The target was an S-protein homolog from Asteroideae.

Target sequence: MNHRGNYFFLVLFISASYLAIRSYSCSKLKTKWTVYITNAVPDDIVVHIKSTDHDLGNHTISSNEVYSWTFCQKYFGTHFHGYFWWGSRYQSLALADQEILNICRIRFDGDEDCYWLVLADGFYVSASNKPFPDGWYKKKSW

Starting binder, a 64-residue minibinder: QEERREIMKELREILEEAEERGPSEKEFDRSERRRIHRIFERARKTGQNPDEIFEEFERLYEEQ

Structure prediction before any mutation:
Amino acid sequence: MNHRGNYFFLVLFISASYLAIRSYSCSKLKTKWTVYITNAVPDDIVVHIKSTDHDLGNHTISSNEVYSWTFCQKYFGTHFHGYFWWGSRYQSLALADQEILNICRIRFDGDEDCYWLVLADGFYVSASNKPFPDGWYKKKSW
Amino acid sequence: QEERREIMKELREILEEAEERGPSEKEFDRSERRRIHRIFERARKTGQNPDEIFEEFERLYEEQ
């Protein structure tokens, strides 16, 4: 098995939208982030997530459901911002800026995870998906 | 400018140490990734242009 050609064929990056079973890989110098948003209010919420380079659009998250996305971090520069609606309530905040990602960076193995929890009183972030409240930091109120 | 030179020197040292370890499925181990993170945080906190630093680090990495 050769080291580069076979990796390319094994990953099968052809038409990533159709072959979603193949995960994107980041270059070896970048960090692969997965960010999770769990809706813990008793209603649907809508989130619009975007950065300078990527607009993920609007996503309805049902009560107790999770939305997630993955991106490669060039060490600085890329920031994801979220715009949230819960009925008549509205809020916006950075979901993945340098401060938030530094809170979540605990693995140091090329892959990192960042967890958001949306509660009735506001927005909480953690590096670990532990039961609330241990390890959760409140970043903003509704 | 002196801080940028020190930053690049430290990054070169990490590349040299990783190369001496030999090939692996992960180019950097956890300790090296923590060192790289600390170096870039120092760059950010001291007002260095992190994109320029990252681009130069990437060029050095690819030359190996």

Every structure and outcome described here was computed, and none comes from a binding measurement.

## Design 1: E58V

From what the model said, E58V likely had no real effect on binding. Glu58, in the binder's third helix, lay against the target's Leu29, and valine did the same. A leucine offers only a nonpolar surface, so the glutamate's charge was probably contributing little. The binder's Lys26 and Glu27 picked up contacts too, without a net benefit, and the starting design remained the baseline.

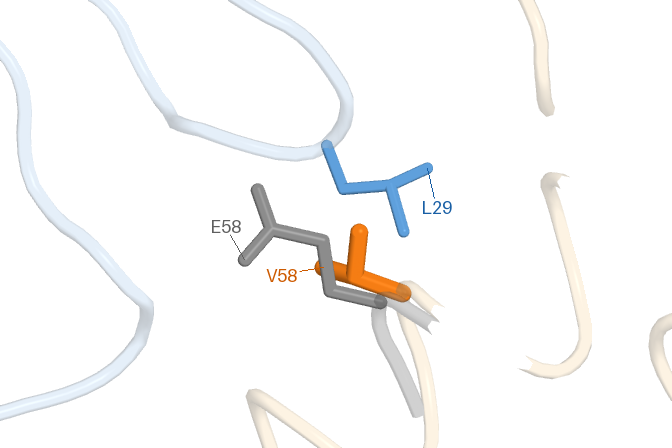
E58V beside the target's Leu29, with the old side chain in gray, the new one in orange and target residues in blue. Only one of the repeated predictions is pictured each time, with dashes for its possible hydrogen bonds; a bond that most other predictions lack is treated as absent in the text.

## Design 2: F40W

In the predictions, F40W appeared to compromise binding severely. Phe40, in the second helix, had nestled against two aromatic target residues, Tyr75 and Phe76. With tryptophan there, the binder could no longer be placed reliably on the target. The larger double ring may simply not have fitted, and the replacement was dropped.

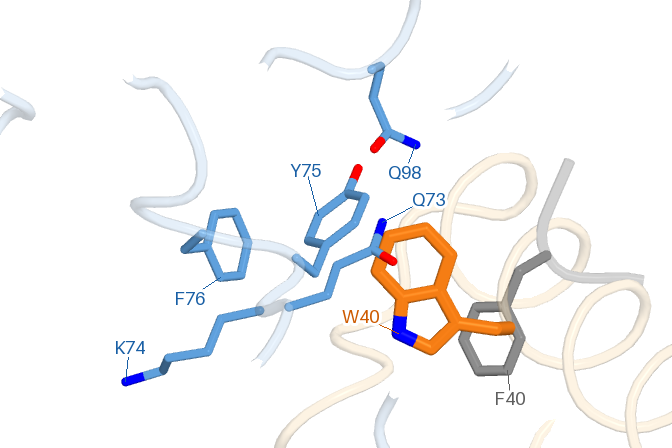
F40W with target residues Gln73, Lys74, Tyr75, Phe76 and Gln98.

## Design 3: E41Y

The E41Y mutant looked like a step backward for predicted binding. Glu41, in the second helix, had hydrogen-bonded to the target's Gln98 and Asn102, whose amide groups are natural partners for a carboxylate. Tyrosine lost those bonds and only grazed Phe76. New polar contacts from the binder's Lys26 and Arg33 apparently could not make up the difference, so glutamate stayed.

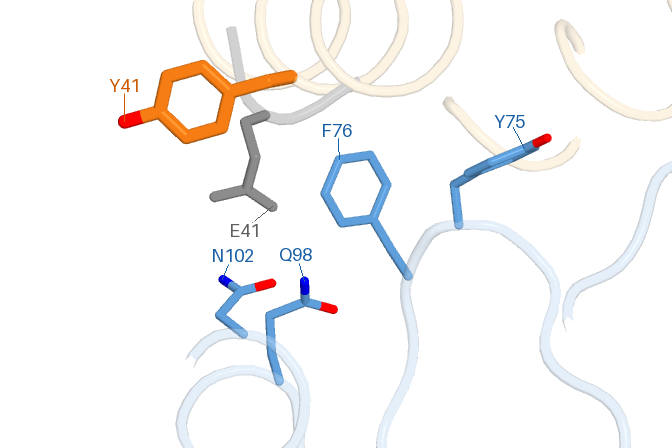
E41Y with the target's Tyr75, Phe76, Gln98 and Asn102.

## Design 4: F54L

Where F54L was made, the binder's modelled affinity slipped. From the third helix, Phe54 had reached the target's Leu29, Lys30 and Lys74. Leucine kept Leu29 and Lys30 but fell short of Lys74. Lysines have long hydrocarbon stems that can lie along an aromatic ring, and the smaller leucine probably covered too little of this surface. The baseline kept phenylalanine.

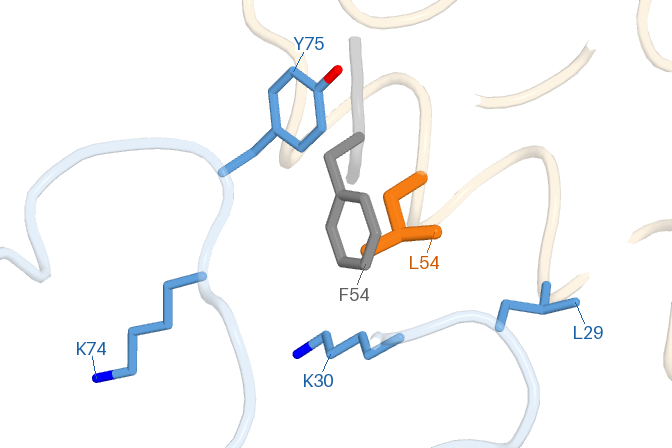
F54L with the target's Leu29, Lys30, Lys74 and Tyr75.

## Design 5: R33P

Benchmarked against the baseline, the R33P variant ranked far lower for predicted binding. Arg33, in the second helix, had stretched along the target loop at Phe108, Asp109 and Gly110. The proline version gave no trustworthy complex and was discarded. Proline lacks both arginine's reach and the backbone NH that helices use for hydrogen bonding, so lost contacts, a distorted helix or both could have been responsible.

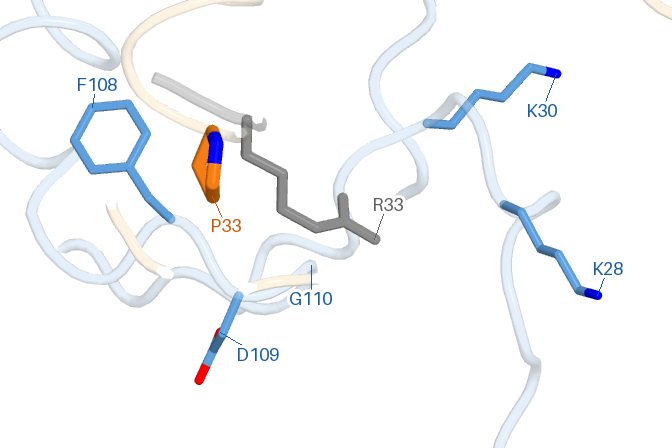
R33P, laid onto the earlier design's pose, with the target's Lys28, Lys30, Phe108, Asp109 and Gly110.

## Design 6: R30V

When R30V went into the binder, computed affinity for the target held. Arg30, early in the second helix, had hydrogen-bonded to the backbone of the target's Ile106 and Arg107 while resting on Phe108. Valine preserved only the Phe108 contact. The hydrogen bonds therefore seemed dispensable, perhaps because water satisfies such groups nearly as well. With nothing gained, the baseline was unchanged.

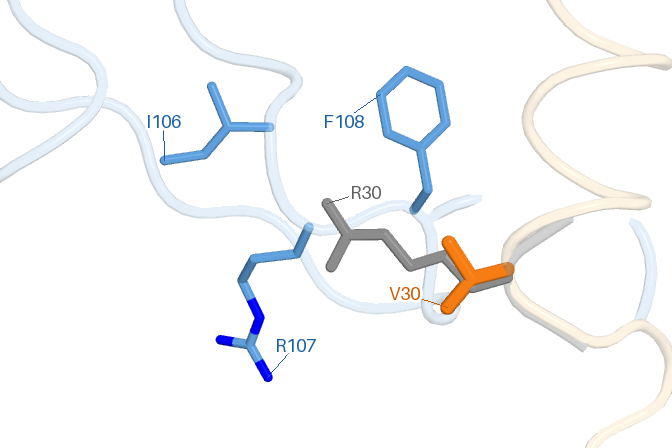
R30V with the target's Ile106, Arg107 and Phe108.

## Design 7: F40R

According to the model, F40R likely diminished binding a great deal. It swapped the ring facing the target's Tyr75 and Phe76 for a flexible, charged side chain, and no dependable binding arrangement emerged. Together with the tryptophan result, this suggested a site particular about both shape and chemistry, where neither bulk nor aromatic character alone was enough. Phe40 stayed.

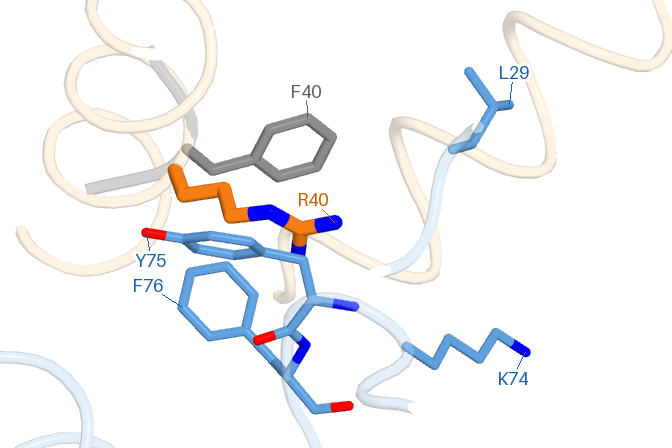
F40R, laid onto the earlier design's pose, with the target's Leu29, Lys74, Tyr75 and Phe76.

## Design 8: D51E

In this computed run, D51E appeared to boost binding. Asp51, in the third helix, had only brushed the target's Phe76. Glutamate settled against that ring and formed a salt bridge with the target's Lys74, while the binder's Phe54 also gained contact with Phe76. The charge was the same as before, so the benefit probably came from reach: one more methylene group brought the carboxylate to the lysine and added nonpolar surface. This design became the baseline.

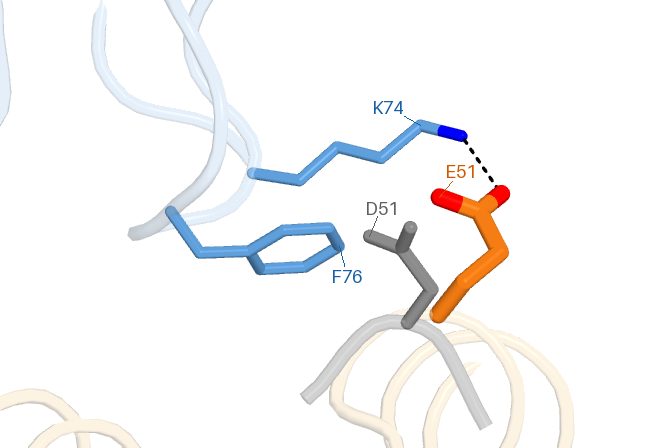
D51E with the target's Lys74 and Phe76.

## Design 9: H37F

The H37F mutant looked like an improvement in predicted binding. In the baseline, His37 of the second helix sat among the target's Tyr75, Arg105 and Phe108 and hydrogen-bonded to Arg105. Phenylalanine gave up that bond, kept those neighbors and also reached Asn102. A slightly larger, more hydrophobic ring plausibly suited the aromatic surroundings well enough to outweigh the lost bond. H37F joined D51E in the new baseline.

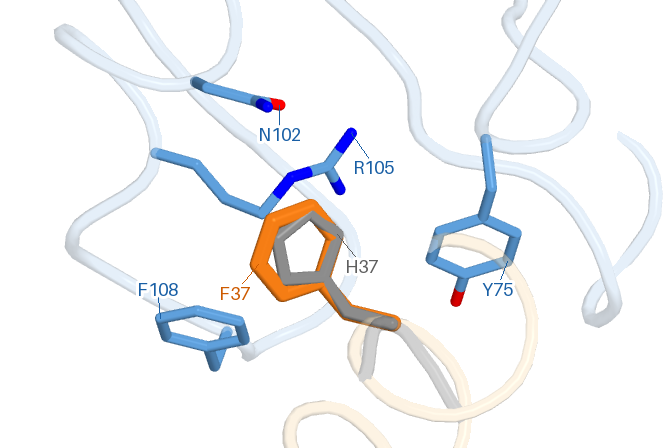
H37F with the target's Tyr75, Asn102, Arg105 and Phe108.

## Design 10: K26I

With K26I in place, predicted affinity was preserved. Lys26, in the loop before the second helix, had no lasting contact with the target, and isoleucine merely skimmed the target's Lys28. A hydrophobic side chain generally helps when it has a surface to bury itself against, and this position seemed to offer little. The replacement was not carried forward.

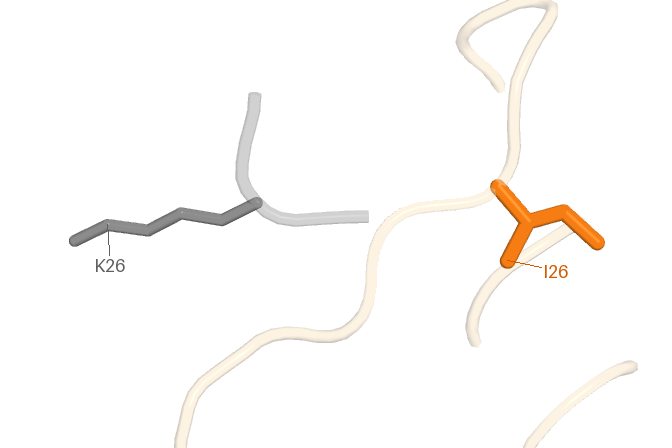
K26I, with the old binder laid onto the new pose and no target residue near enough to draw.

## Design 11: E63A

Set against the baseline, the E63A variant ranked about equally for modelled binding. Position 63 lay at the far end of the third helix, where neither glutamate nor alanine engaged the target consistently. Removing a charge away from the interface apparently mattered little, and the baseline stood.

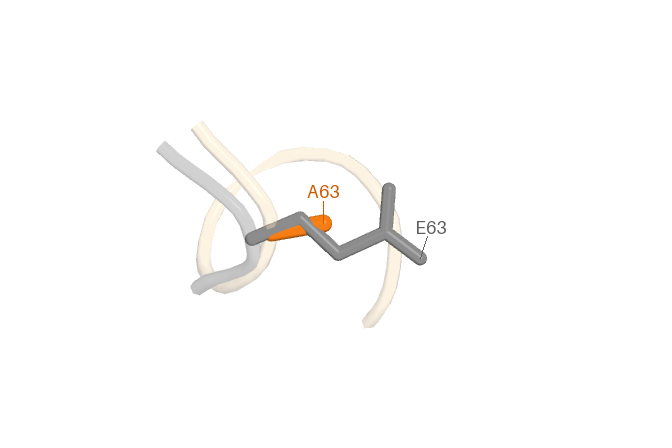
E63A, with no target residue close enough to show.

## Design 12: P50A

When P50A was introduced, expected affinity stayed level. Pro50, near the start of the third helix, leaned on the target's Phe76, and alanine maintained that contact. A small nonpolar side chain seemed sufficient here, with no evident need for proline's rigid ring. The baseline retained proline.

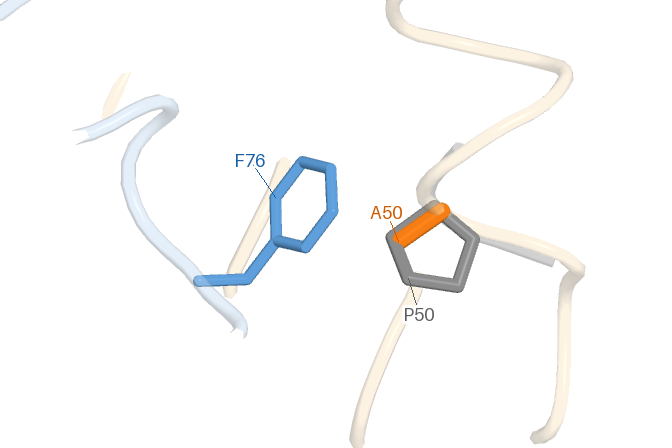
P50A beside the target's Phe76.

## Design 13: D29W

From what the model showed, D29W likely weakened binding. Asp29, in the loop just before the second helix, had been only lightly in touch with the target's Phe108. Tryptophan lay against the target's Lys28 instead, but the binder's Glu27 lost its hold on Lys28, and Phe28 lost the target's Leu29. The binder's Arg33 also ended up near Lys28, putting positive charges together. The bulky ring seemed to have disrupted more than it added, and it was left out.

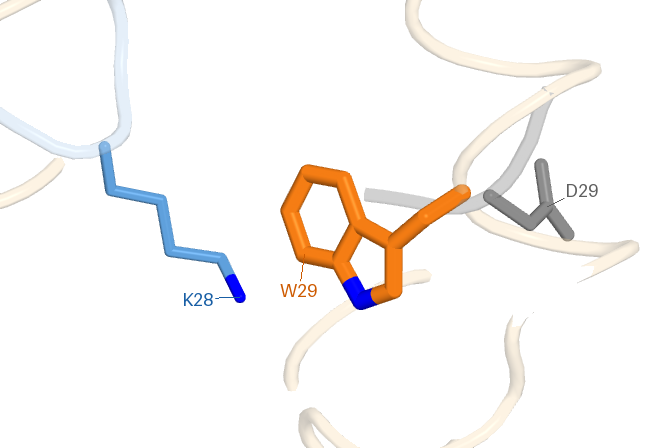
D29W beside the target's Lys28.

## Design 14: F54W

By the calculations, F54W appeared to be neutral for binding. Phe54 now touched the target's Leu29, Lys30, Lys74 and Phe76, and tryptophan kept all of these while extending to Tyr75. Unlike position 40, this site evidently had room for a double ring, although the extra contact brought no clear reward. Phenylalanine remained.

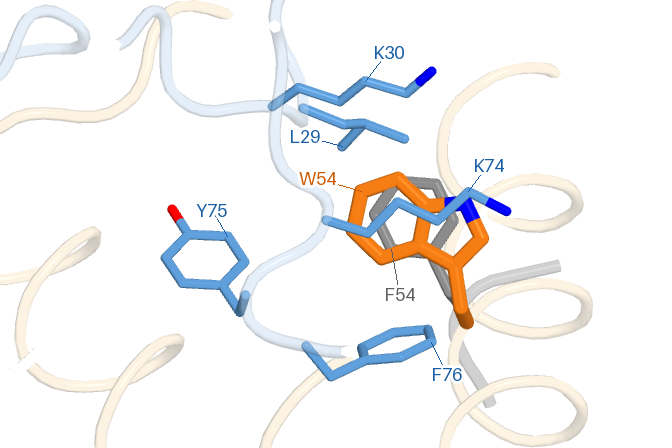
F54W with the target's Leu29, Lys30, Lys74, Tyr75 and Phe76.

## Design 15: I36S

The I36S mutant looked like a large step backward for predicted binding. Ile36, in the second helix, rested against the target's Tyr75, and so did serine. The binder's Phe54 even gained contact with Tyr75, and its Arg33 found a hydrogen bond to the backbone of the target's Lys28. The contacts thus did not explain the drop. One possibility was that small, polar serine left a gap beside Tyr75 or weakened the binder's own core. Isoleucine was kept.

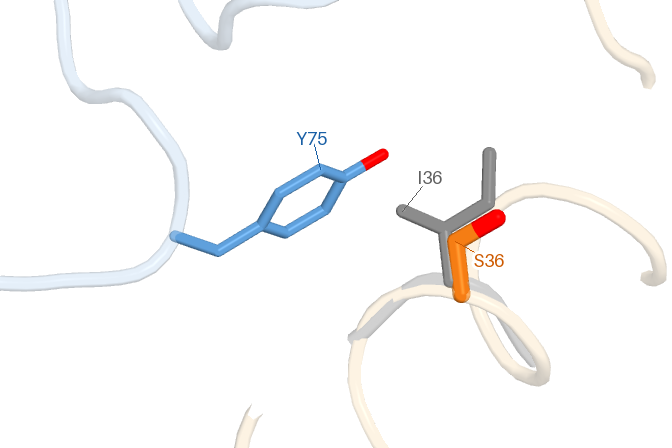
I36S beside the target's Tyr75.

## Design 16: R30K

Where R30K was made, computed affinity was maintained. Lysine carried the same charge as arginine and still lay on the target's Phe108, but it lost the hydrogen bonds to the backbone of Ile106 and Arg107. As with valine, their absence had no apparent cost. The baseline did not change.

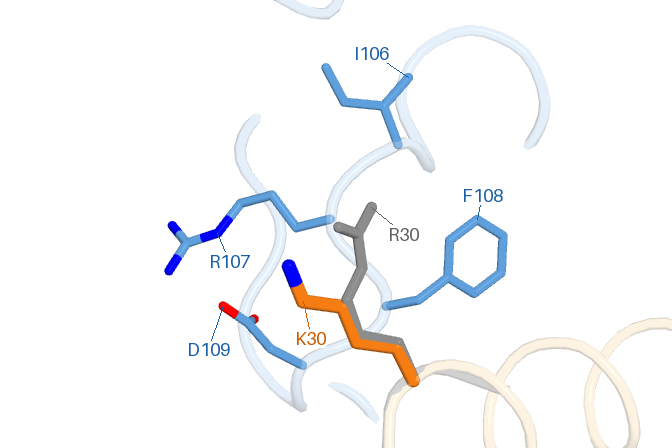
R30K with the target's Ile106, Arg107, Phe108 and Asp109.

## Design 17: I39V

Compared with the baseline, the I39V variant ranked about the same for predicted binding. Although Ile39 was next to Phe40 in the second helix, neither it nor the valine made persistent contact with the target. Trimming one carbon while staying branched and hydrophobic was probably too mild a change to disturb the helix. It was not adopted.

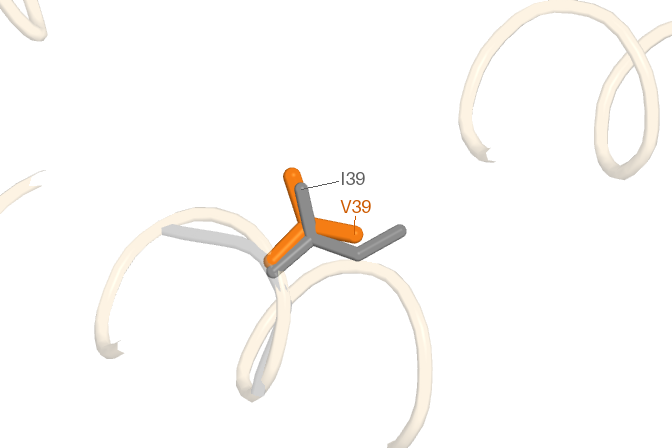
I39V, with no target residue within drawing range.

## Design 18: F54Y

When F54Y was put into the binder, modelled affinity held steady. Tyrosine met the same target residues as phenylalanine, namely Leu29, Lys30, Lys74 and Phe76, so its hydroxyl seemed to be tolerated without helping. With tryptophan also accepted and leucine disfavored earlier, the likely requirement was a broad aromatic face. The baseline kept Phe54.

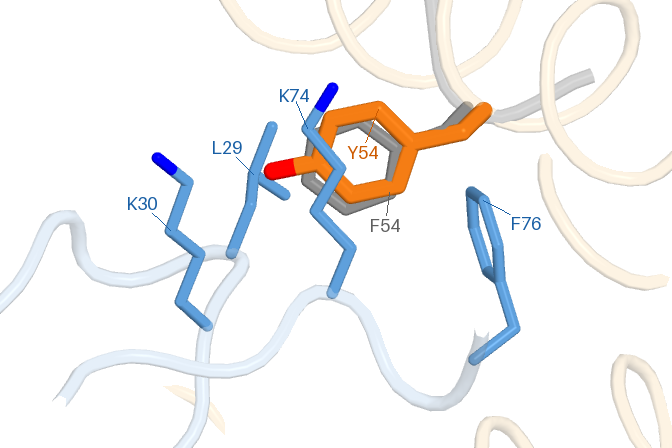
F54Y with the target's Leu29, Lys30, Lys74 and Phe76.

## Design 19: R30Q

Going by the model, R30Q likely made no difference to binding. Glutamine kept the hydrogen bond to the backbone of the target's Arg107 and the contact with Phe108, but lost the bond to Ile106. Valine, lysine and glutamine had all matched arginine, which suggested that neither charge nor hydrogen bonding was decisive here. Each still touched Phe108. Arg30 stayed in the baseline.

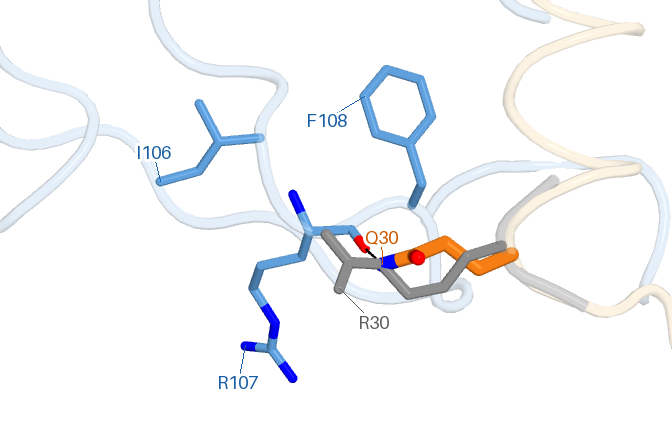
R30Q with the target's Ile106, Arg107 and Phe108.

## The final design and the target's preferences

The best design overall carried D51E and H37F. It ranked far above the start for predicted binding, and its interface was modelled with confidence.

Final sequence: QEERREIMKELREILEEAEERGPSEKEFDRSERRRIFRIFERARKTGQNPEEIFEEFERLYEEQ

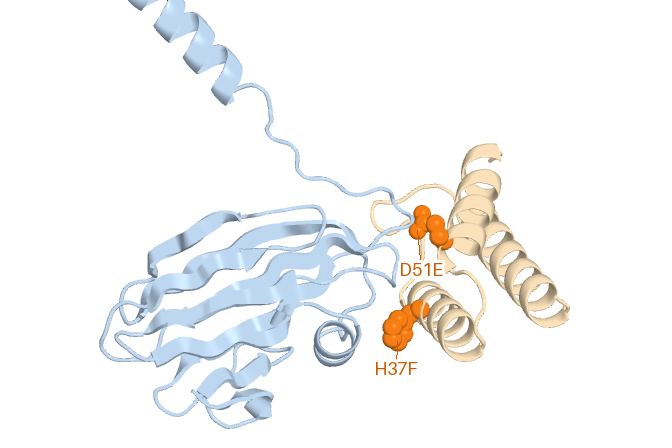
The whole final complex, with the target in pale blue, the binder in pale orange and the side chains that differ from the start as orange spheres.

The predictions favored a hydrophobic face on the binder's second helix, set against the target's Tyr75, Phe76 and Phe108. Position 40 did best with phenylalanine, position 37 preferred phenylalanine to histidine, and position 36 strongly preferred isoleucine to serine. On the third helix, position 54 favored an aromatic ring spanning the target's Leu29, Lys30, Lys74 and Phe76, with phenylalanine, tyrosine and tryptophan serving about equally.

Around these contacts, the predictions favored well-placed acidic side chains: glutamate at 51, long enough to pair with the target's Lys74, and glutamate at 41, hydrogen-bonded to Gln98 and Asn102. Arg33 lay along the target's Phe108 to Gly110 loop, though proline alone could not show whether arginine itself was needed. Binder positions 26, 30, 39, 50, 58 and 63 tolerated the replacements tried.

The changes to avoid, by these predictions, were above all tryptophan or arginine at 40, proline at 33 and serine at 36, followed by tyrosine at 41, leucine at 54 and tryptophan in the loop at 29. Extra bulk was no dependable route to tighter modelled binding; the gains came from modestly larger side chains that suited the target surface already beside them.